# Mutations in an antibody Fv designed against a Nocardioides ASCH domain-containing protein

The target was an ASCH domain-containing protein from Nocardioides.

Target sequence: MSDTESLVAAFWEVAKRRARLSSLPGYFGPSALESLAPPAWSFGDSADGEALLTELLASGSLTSEVPLSDYTDADEALPETGTLGILLDGAGAPVALVVTDEVQVSTAAAGETVSETLRVVYRA

Starting Fv, numbered sequentially within each of VH and VL: VH: QVQLQESGGGLVNLGGSMTLSCVASGFRLNSPVRSWVRQTPEKTLELVAAIANDGSVAYYPDTLKGRVTISRDNAKKTLYLQMSSLNFEDTALYYCARTRYRSYIMVYWGQGTTVTVSS VL: DIELTQSPPSLPVSLGDQVSISCRSSQSFLDERGNKALHWYLQKPGQSPKLVIYKASNRSSGVPDRFSGSGSGTDFTLKISRVAAEDLGLYFCSQGRLFRSTFGSGTKLEIK

Predicted complex (target, then binder):
């Protein structure tokens, strides 16, 4: 296993005990032996990505908007509320368990956008 | 639309080395994982290598460790696979693939590039 | 690693038939939401694999409702209610976590 796989697995074992996962929409509380870690991802290692990570960790929440075309041009699924993720820093270390709290498609003056709100549910 | 295009295949001598490239276009959302998957002449699919989008971590199957390297250049939107000490079992059609946004499900696949190892 | 055993390896059919393809995994896995982490791909002749069913039972975008997936534990099934010509090809089940993906041995759906 890679070092990141081991770190994510260890992080998930702690996070699922410490987070209040039973209060999240769509979470069924899988058995600990059969539960796979949520997808791990990062904002990247750029200054912009580090700023987003810093803001999310400092406030506990981050709302962002992107054009709807970013999803539809790639035939991507929109994010779903209640979806968990393990957030990595720029060095690949897990730093937070996050949940998608809210997803809205809205029509603004500049066109259709997808607004997504992430919330920290556990941090290391 | 989105596209992945592999290149760099061809005939390679036993014990030789090669580098494959995969150029991505049209993607605006970052996939957390990018991969090389090969299809053998028996049509079996095998993961060859995977890398996190930011390059922080790479994964290799134990049977390939030590002779395969995955890397990426995000400015060029290009994924690379370097292989050395090639043997006949490396003959395959090599695909690059990437997951959905914030997902481990591989949804996007290129057309593949063929590598043939000969004596 | 997870081993995925598909059966049958070849499935000759007539157009309009109802068919089932089986995938058995060596371990039972759920994602963090309790969904089955098994996926199905179709590779048409001369093409790359395309996702058909994800998380055992969800159809990918653009996949007709004649495709359905089911299963639990270690046993999973892909069903096609009325096989059309565009459904012919090689089917793979797959399971993945983090950076690892494993694939079944494949089932070739072909005309008798």
């Amino acid at each position: 296993m890679s070092d990141t796989e081991s770190l994510v697995a260890a992080f998930w074992e702690v996070a699922k005990r410490r987070a209040r996962l039973s209060s999240l929409p769509g979470y069924f509380g899988p058995s600990a032996l059969e539960s796979l870690a949520p997808p791990a991802w990062s904002f990247g290692d750029s200054a912009d990505g580090e700023a987003l990570l810093t803001e999310l960790l400092a406030s506990g929440s981050l709302t962002s908007e992107v054009p709807l075309s970013d999803y539809t041009d790639a035939d991507e699924a929109l994010p779903e509320t209640g979806t968990l993720g393990i957030l990595l820093d720029g060095a690949g270390a897990p730093v937070a368990l996050v949940v998608t709290d809210e997803v809205q498609v809205s029509t603004a003056a500049a066109g259709e956008t997808v607004s997504e709100t992430l919330r920290v549910v556990y941090r290391a | 639309q989105v596209q992945l295009q592999e290149s760099g295949g061809g005939l390679v001598n036993l014990g030789g080395s090669m580098t494959l490239s995969c150029v991505a276009s049209g993607f605006r959302l970052n996939s957390p994982v990018r991969s090389w998957v090969r299809q053998t002449p028996e049509k079996t699919l095998e993961l060859v290598a995977a890398i996190a989008n930011d390059g922080s971590v790479a994964y290799y199957p134990d049977t390939l460790k030590g002779r395969v390297t995955i890397s990426r250049d995000n400015a060029k939107k290009t994924l690379y696979l370097q292989m050395s000490s090639l043997n006949f079992e490396d003959t395959a059609l090599y695909y690059c693939a990437r997951t959905r946004y914030r997902s481990y499900i591989m949804v996007y696949w290129g057309q593949g590039t063929t590598v043939t190892v000969s004596s | 690693d997870i081993e995925l055993t598909q059966s049958p390896p070849s499935l000759p059919v007539s157009l309009g038939d109802q068919v089932s393809i089986s995938c058995r995994s060596s371990q039972s896995f759920l994602d963090e939401r309790g969904n089955k982490a098994l996926h199905w791909y179709l590779q048409k002749p001369g093409q790359s694999p395309k996702l058909v069913i994800y998380k055992a039972s969800n159809r990918s975008s653009g996949v007709p409702d004649r495709f359905s997936g089911s299963g639990s534990g270690t046993d999973f099934t892909l069903k096609i209610s009325r096989v059309a010509a565009e459904d012919l090809g090689l089917y793979f089940c797959s399971q993945g976590r983090l950076f690892r993906s494993t694939f079944g041995s494949g089932t070739k759906l072909e005309i008798k």

All structures and binding effects described here were computed, and none was measured.

## VH R102Y

In the starting design, which served as the first template, VH R102 of CDR-H3 lay against target W41 and formed a salt bridge with target E116. With tyrosine in its place, the Fv was expected to be a far weaker binder. It could not be placed reliably on the target, probably because a neutral ring cannot supply the positive charge that paired with the glutamate.

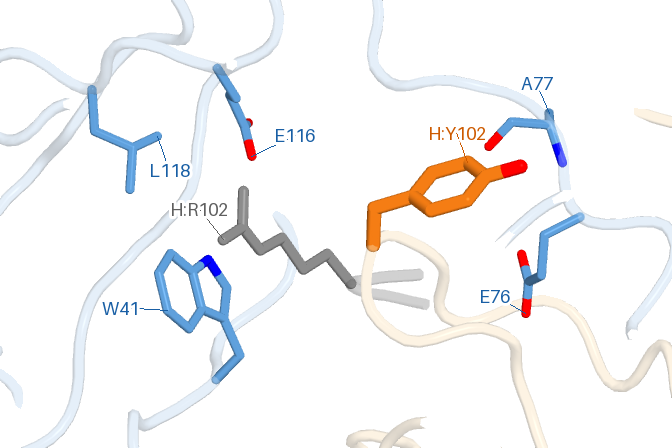
VH R102Y overlaid on the template's pose near target W41, E116 and L118, with the old side chain in gray, the new one in orange and target residues in blue. The close-ups each come from a single predicted structure, whose polar contacts are dashed; the text follows the consensus of the predictions, so the two can differ.

## VH L29V

The CDR-H1 leucine replaced in VH L29V nestled among target D70 and Y71, in a helix, and E76, in a loop. The mutant was a much poorer predicted binder, and its binding mode was uncertain. Valine is also hydrophobic, but it is shorter and branches nearer the backbone, so it may have failed to fill this recess.

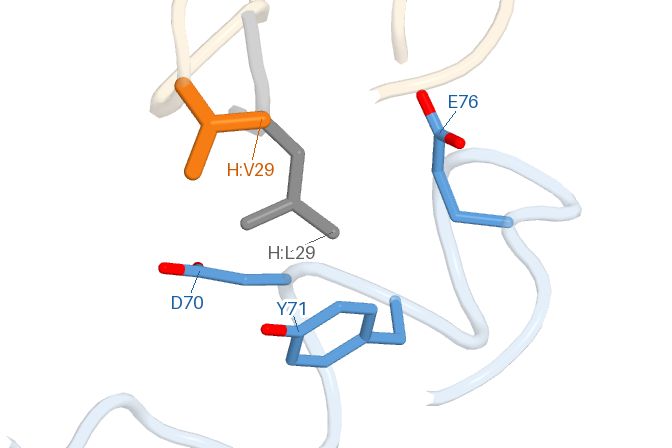
VH L29V beside target D70, Y71 and E76.

## VH R102T

VH R102T put a small polar residue where arginine had met target W41 and E116. This mutant was expected to be a far weaker binder than the template, and no dependable model of the complex emerged. Threonine and tyrosine differ greatly in size but are both uncharged, which pointed to the salt bridge as the important loss.

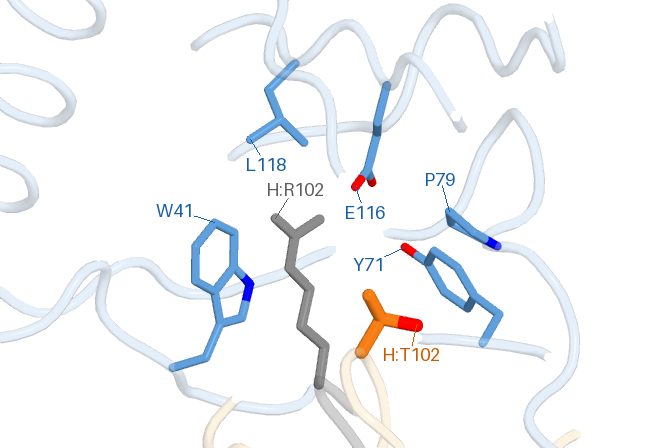
VH R102T with target W41, E116 and L118.

## VL F29T

In CDR-L1, VL F29 rested against L36 in a target loop. Exchanging it for threonine produced a much poorer predicted binder with no well-defined position on the target. A small hydroxyl-bearing side chain presumably covered the leucine less well than a phenyl ring did.

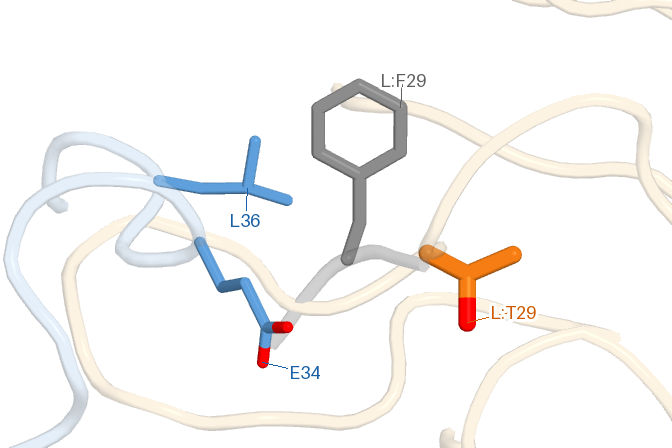
VL F29T superimposed on the template's pose near target E34 and L36.

## VH Y104V

VH Y104V changed a CDR-H3 tyrosine that leaned on target P38 and P39 and hydrogen-bonded to the backbone of P38 and A40. The result was expected to be a far weaker binder. Its orientation was unresolved, but valine offers neither a flat face for the prolines nor a hydroxyl for the backbone, and either loss could have mattered.

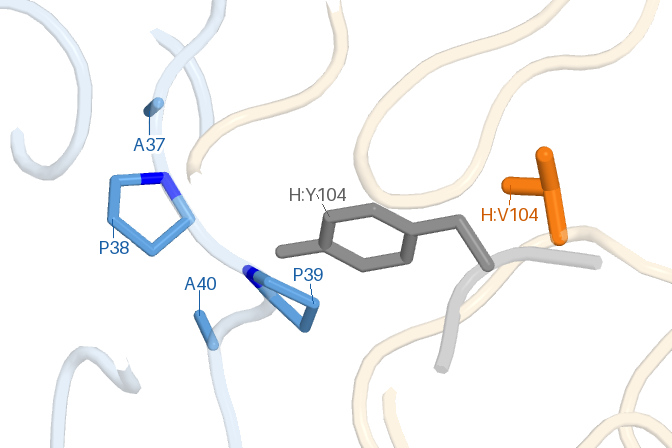
VH Y104V laid onto the template's pose beside target P38, P39 and A40.

## VH Y101V, VH Y104F and VL R97E

This mutant combined VH Y101V and Y104F in CDR-H3 with VL R97E in CDR-L3. VH Y101 had contacted target Y71 and made a backbone hydrogen bond to E76, VH Y104 had engaged target P38 to A40, and VL R97 had lain against target L36. The combination was a far poorer predicted binder and yielded no trustworthy pose. Removal of a ring, loss of a hydroxyl and reversal of a charge near an acidic target were all plausible causes, and could not be separated.

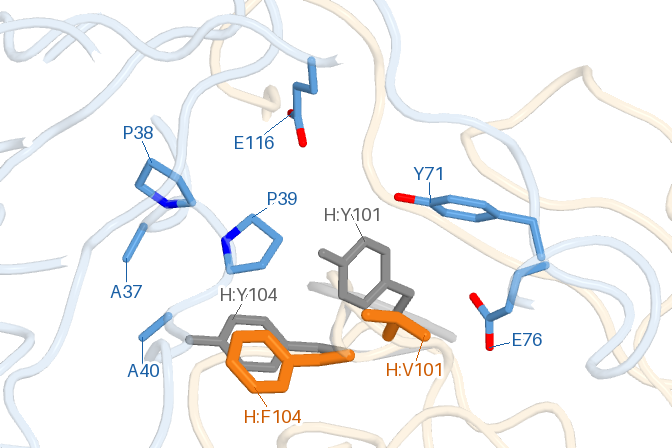
VH Y104F and Y101V with target P38, P39, A40, Y71 and E76.

## VH R100G

VH R100, in CDR-H3, lay alongside target E76. Its replacement by glycine gave an Fv that was expected to be a much weaker binder and could not be positioned with confidence. Glycine removed both contact surface and a positive charge beside the glutamate, and may also have loosened the loop.

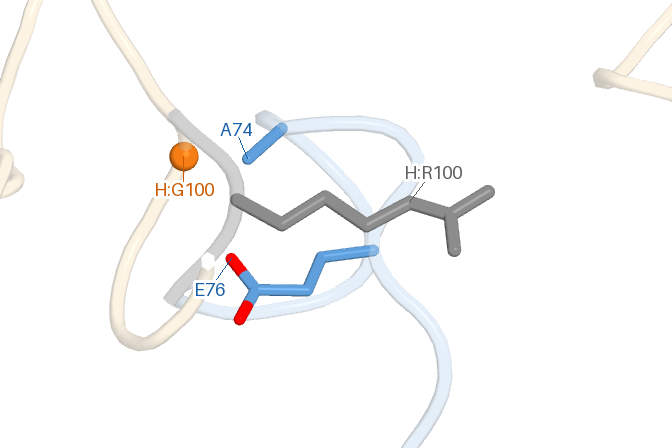
VH R100G near target A74 and E76.

## VH D54G, VL E32S and VL K36Q

Before these mutations, VH D54 in CDR-H2 hydrogen-bonded to target S42. In CDR-L1, VL E32 touched target W12 and P38, while VL K36 had no persistent contact. The triple mutant was a better predicted binder and became the template.

VH G54 only grazed target S42 and the D89–G92 stretch, VL S32 brushed target L36, P38 and nearby residues, and VL Q36 still had no lasting partner. Elsewhere, VH Y108 gained packing against target A74, and VL R33 lost its hydrogen bond to the target G82 backbone. These contacts did little to explain the gain. Removing carboxylates near an acidic target may have helped, but no mutation was tested alone.

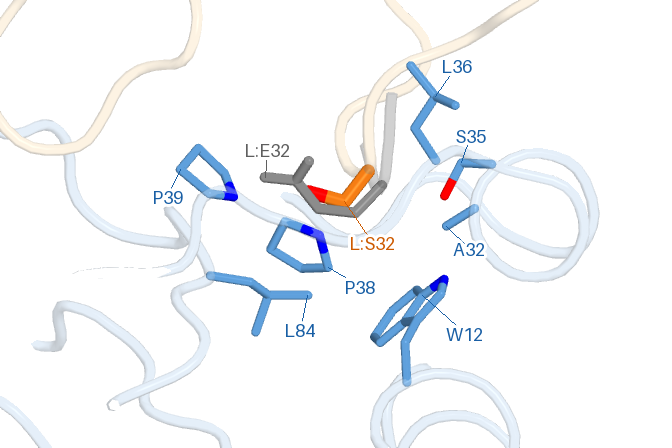
VL E32S with target W12, S35, L36 and P38.

## VH P32V, VH R102V and VL D31H

In the new template, VH P32 of CDR-H1 and VH R102 both pressed against target W41, the arginine still pairing with E116, while VL D31 of CDR-L1 skimmed target S35. Introducing VH P32V, VH R102V and VL D31H together made a far poorer predicted binder, with no reliable pose. The earlier uncharged replacements made VH R102V a likely cause, although the other mutations may have contributed.

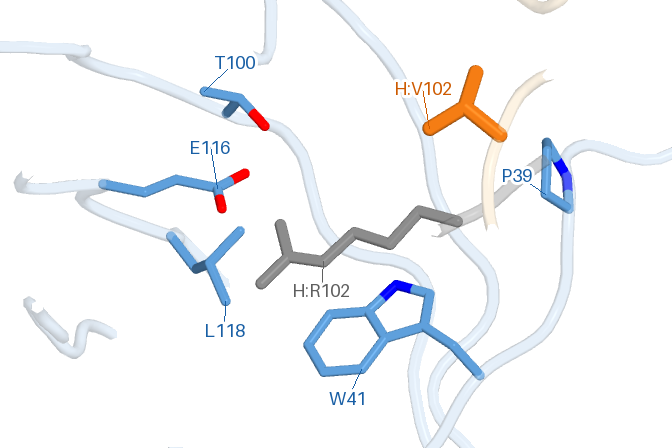
VH R102V near target W41, E116 and L118.

## VL R33D

VL R33D reversed the charge of a CDR-L1 residue that, in this template, rested on target F28. The mutant was expected to be about as strong a binder as the template and was not carried forward. The aspartate made only glancing contact with target F28 and G82–L84, while VL S32 settled against target P38. The arginine's packing was apparently either dispensable here or compensated.

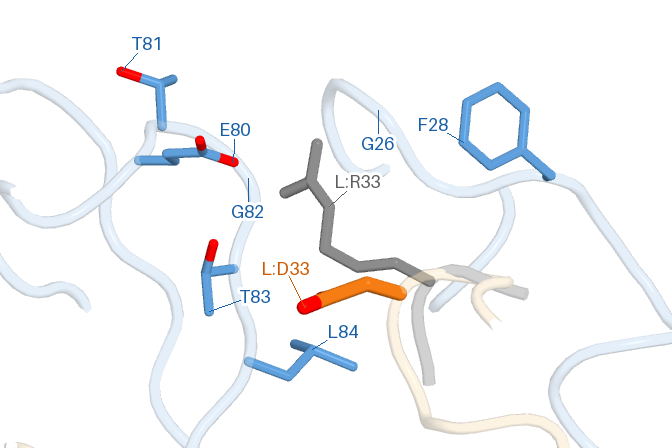
VL R33D with target F28, G82, T83 and L84.

## VH S56P

VH S56, in CDR-H2, scarcely reached A91 in a target loop. With proline there, the Fv was expected to be a stronger binder, and it was adopted as the template. The proline ring sat against target A91, the neighboring VH G55 gained a backbone hydrogen bond to target D45, and VL R33 recovered its bond to the target G82 backbone. Proline probably helped by presenting a nonpolar surface to the alanine and steadying the turn.

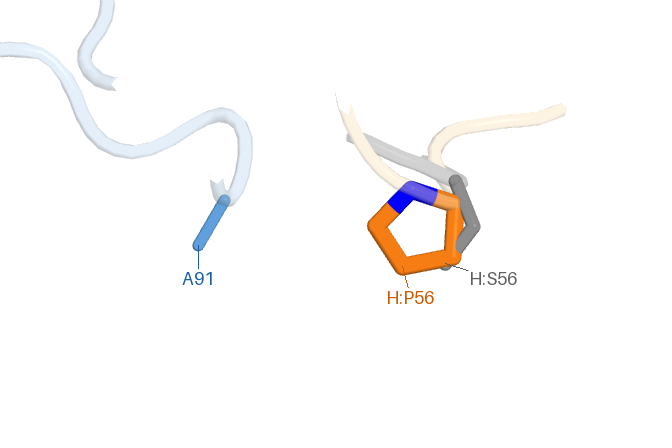
VH S56P beside target A91.

## VH V57M, VH Y101N and VH R102K

VH V57 of CDR-H2 contacted target T4 and G92. VH Y101 met target Y71 and bonded to E76 through its backbone, and VH R102 touched target W41 and L118 while pairing with E116. Together, VH V57M, Y101N and R102K gave an equally good predicted binder, and the template was retained.

The methionine kept the valine's partners, the asparagine kept only the backbone bond, and the lysine preserved the W41 contact and the salt bridge. VH P56 and VL F29 lost their packing on target A91 and L36, while VL L30, S32 and S61 gained contacts with target P30, Y27 and D75, respectively. Tolerance of lysine supported the inference that VH position 102 needed a long, positively charged side chain.

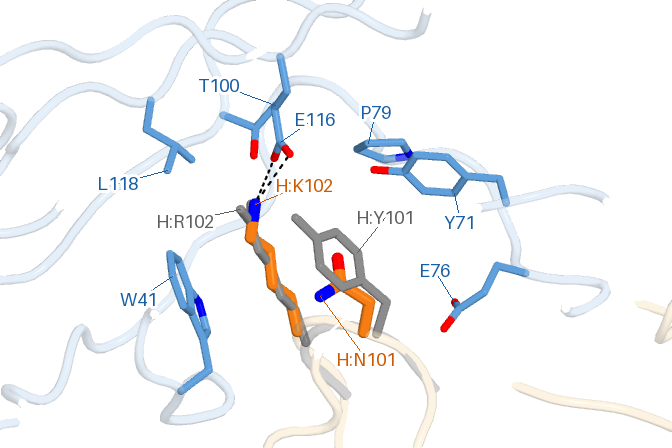
VH R102K and Y101N with target W41, Y71, E76 and E116.

## VL R33D in the VH S56P template

VL R33D was next made in the proline-containing template, where the arginine both rested on target F28 and hydrogen-bonded to the G82 backbone. Here the mutant was a far poorer predicted binder. The aspartate had no sustained contact with the target, and it could not donate a hydrogen bond to a backbone carbonyl. That bond had been absent from the earlier template, which may explain why the same mutation was neutral there.

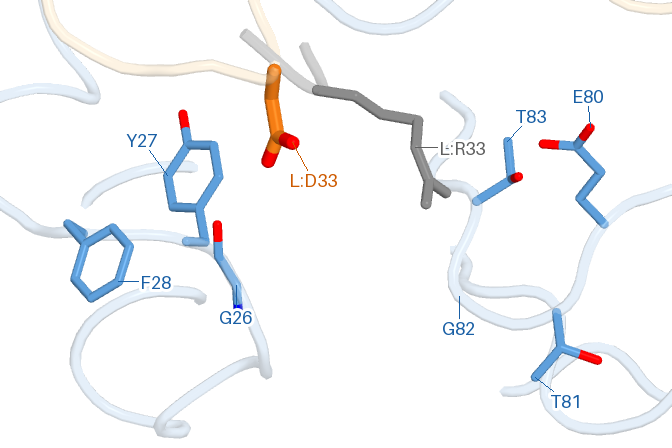
VL R33D near target F28, T81 and G82.

## VH V57Y, VH R100K and VL L98H

These mutations replaced VH V57, which touched target T4 and G92, VH R100, which lay along target E76, and VL L98 of CDR-L3, which contacted target E5 and V8 in the N-terminal helix. The mutant was expected to be a weaker binder and was set aside.

Each new residue kept the old partners and reached further: VH Y57 to target L7, VH K100 to the target D75 backbone, and VL H98 to target T4. VH R28 also gained packing against target D73. However, VH G55 lost its backbone hydrogen bonds to target D45 and G90, and VH P56 left target A91. The bulky tyrosine may have displaced CDR-H2, although its effect was not isolated.

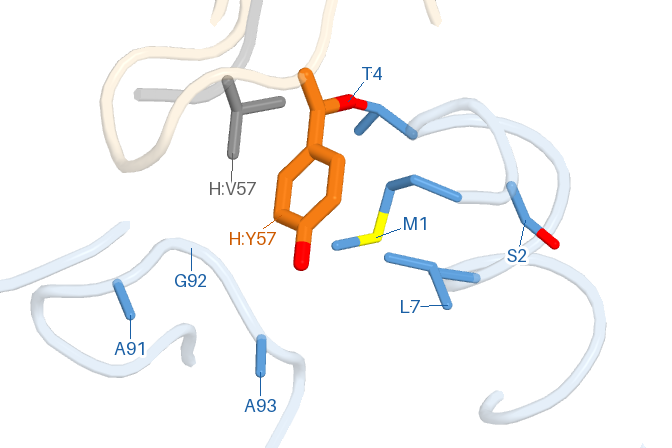
VH V57Y with target T4, L7, A91 and G92.

## The design carrying VH D54G, VH S56P, VL E32S and VL K36Q

The best design carried these four mutations. It was a far better predicted binder than the starting Fv, and its interface was modelled with confidence.

Final Fv: VH: QVQLQESGGGLVNLGGSMTLSCVASGFRLNSPVRSWVRQTPEKTLELVAAIANGGPVAYYPDTLKGRVTISRDNAKKTLYLQMSSLNFEDTALYYCARTRYRSYIMVYWGQGTTVTVSS VL: DIELTQSPPSLPVSLGDQVSISCRSSQSFLDSRGNQALHWYLQKPGQSPKLVIYKASNRSSGVPDRFSGSGSGTDFTLKISRVAAEDLGLYFCSQGRLFRSTFGSGTKLEIK

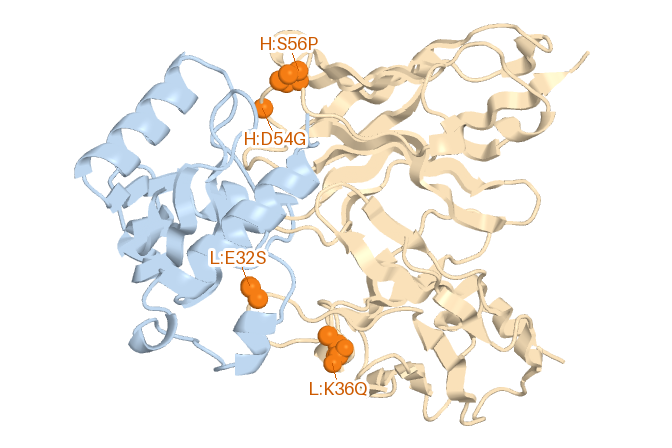
The final complex, with the target in pale blue, the Fv in pale orange and side chains that differ from the start as orange spheres.

## What the predictions favored against this target

The predictions favored long, positively charged side chains facing the target's acidic residues. VH position 102 needed arginine, or apparently lysine, beside target W41 and E116, and arginine at VH 100 was preferred to glycine against E76. In the final model, VH R28, VH R72, VL R97 and VL R100 also formed salt bridges with target D70, D45 and E5, though none was tested alone.

Nonpolar and backbone contacts completed the interface. The favored residues were leucine at VH 29 against target Y71, tyrosine at VH 104 against P39 and the A40 backbone, phenylalanine at VL 29 against L36, and proline at VH 56 against A91. The predictions argued against shortening these leucine and aromatic side chains, removing the charge at VH 102, or placing aspartate at VL 33 when its arginine bonded to target G82. More tentatively, they disfavored acidic residues at VH 54 and VL 32, and added bulk that cost CDR-H2 its backbone hydrogen bonds.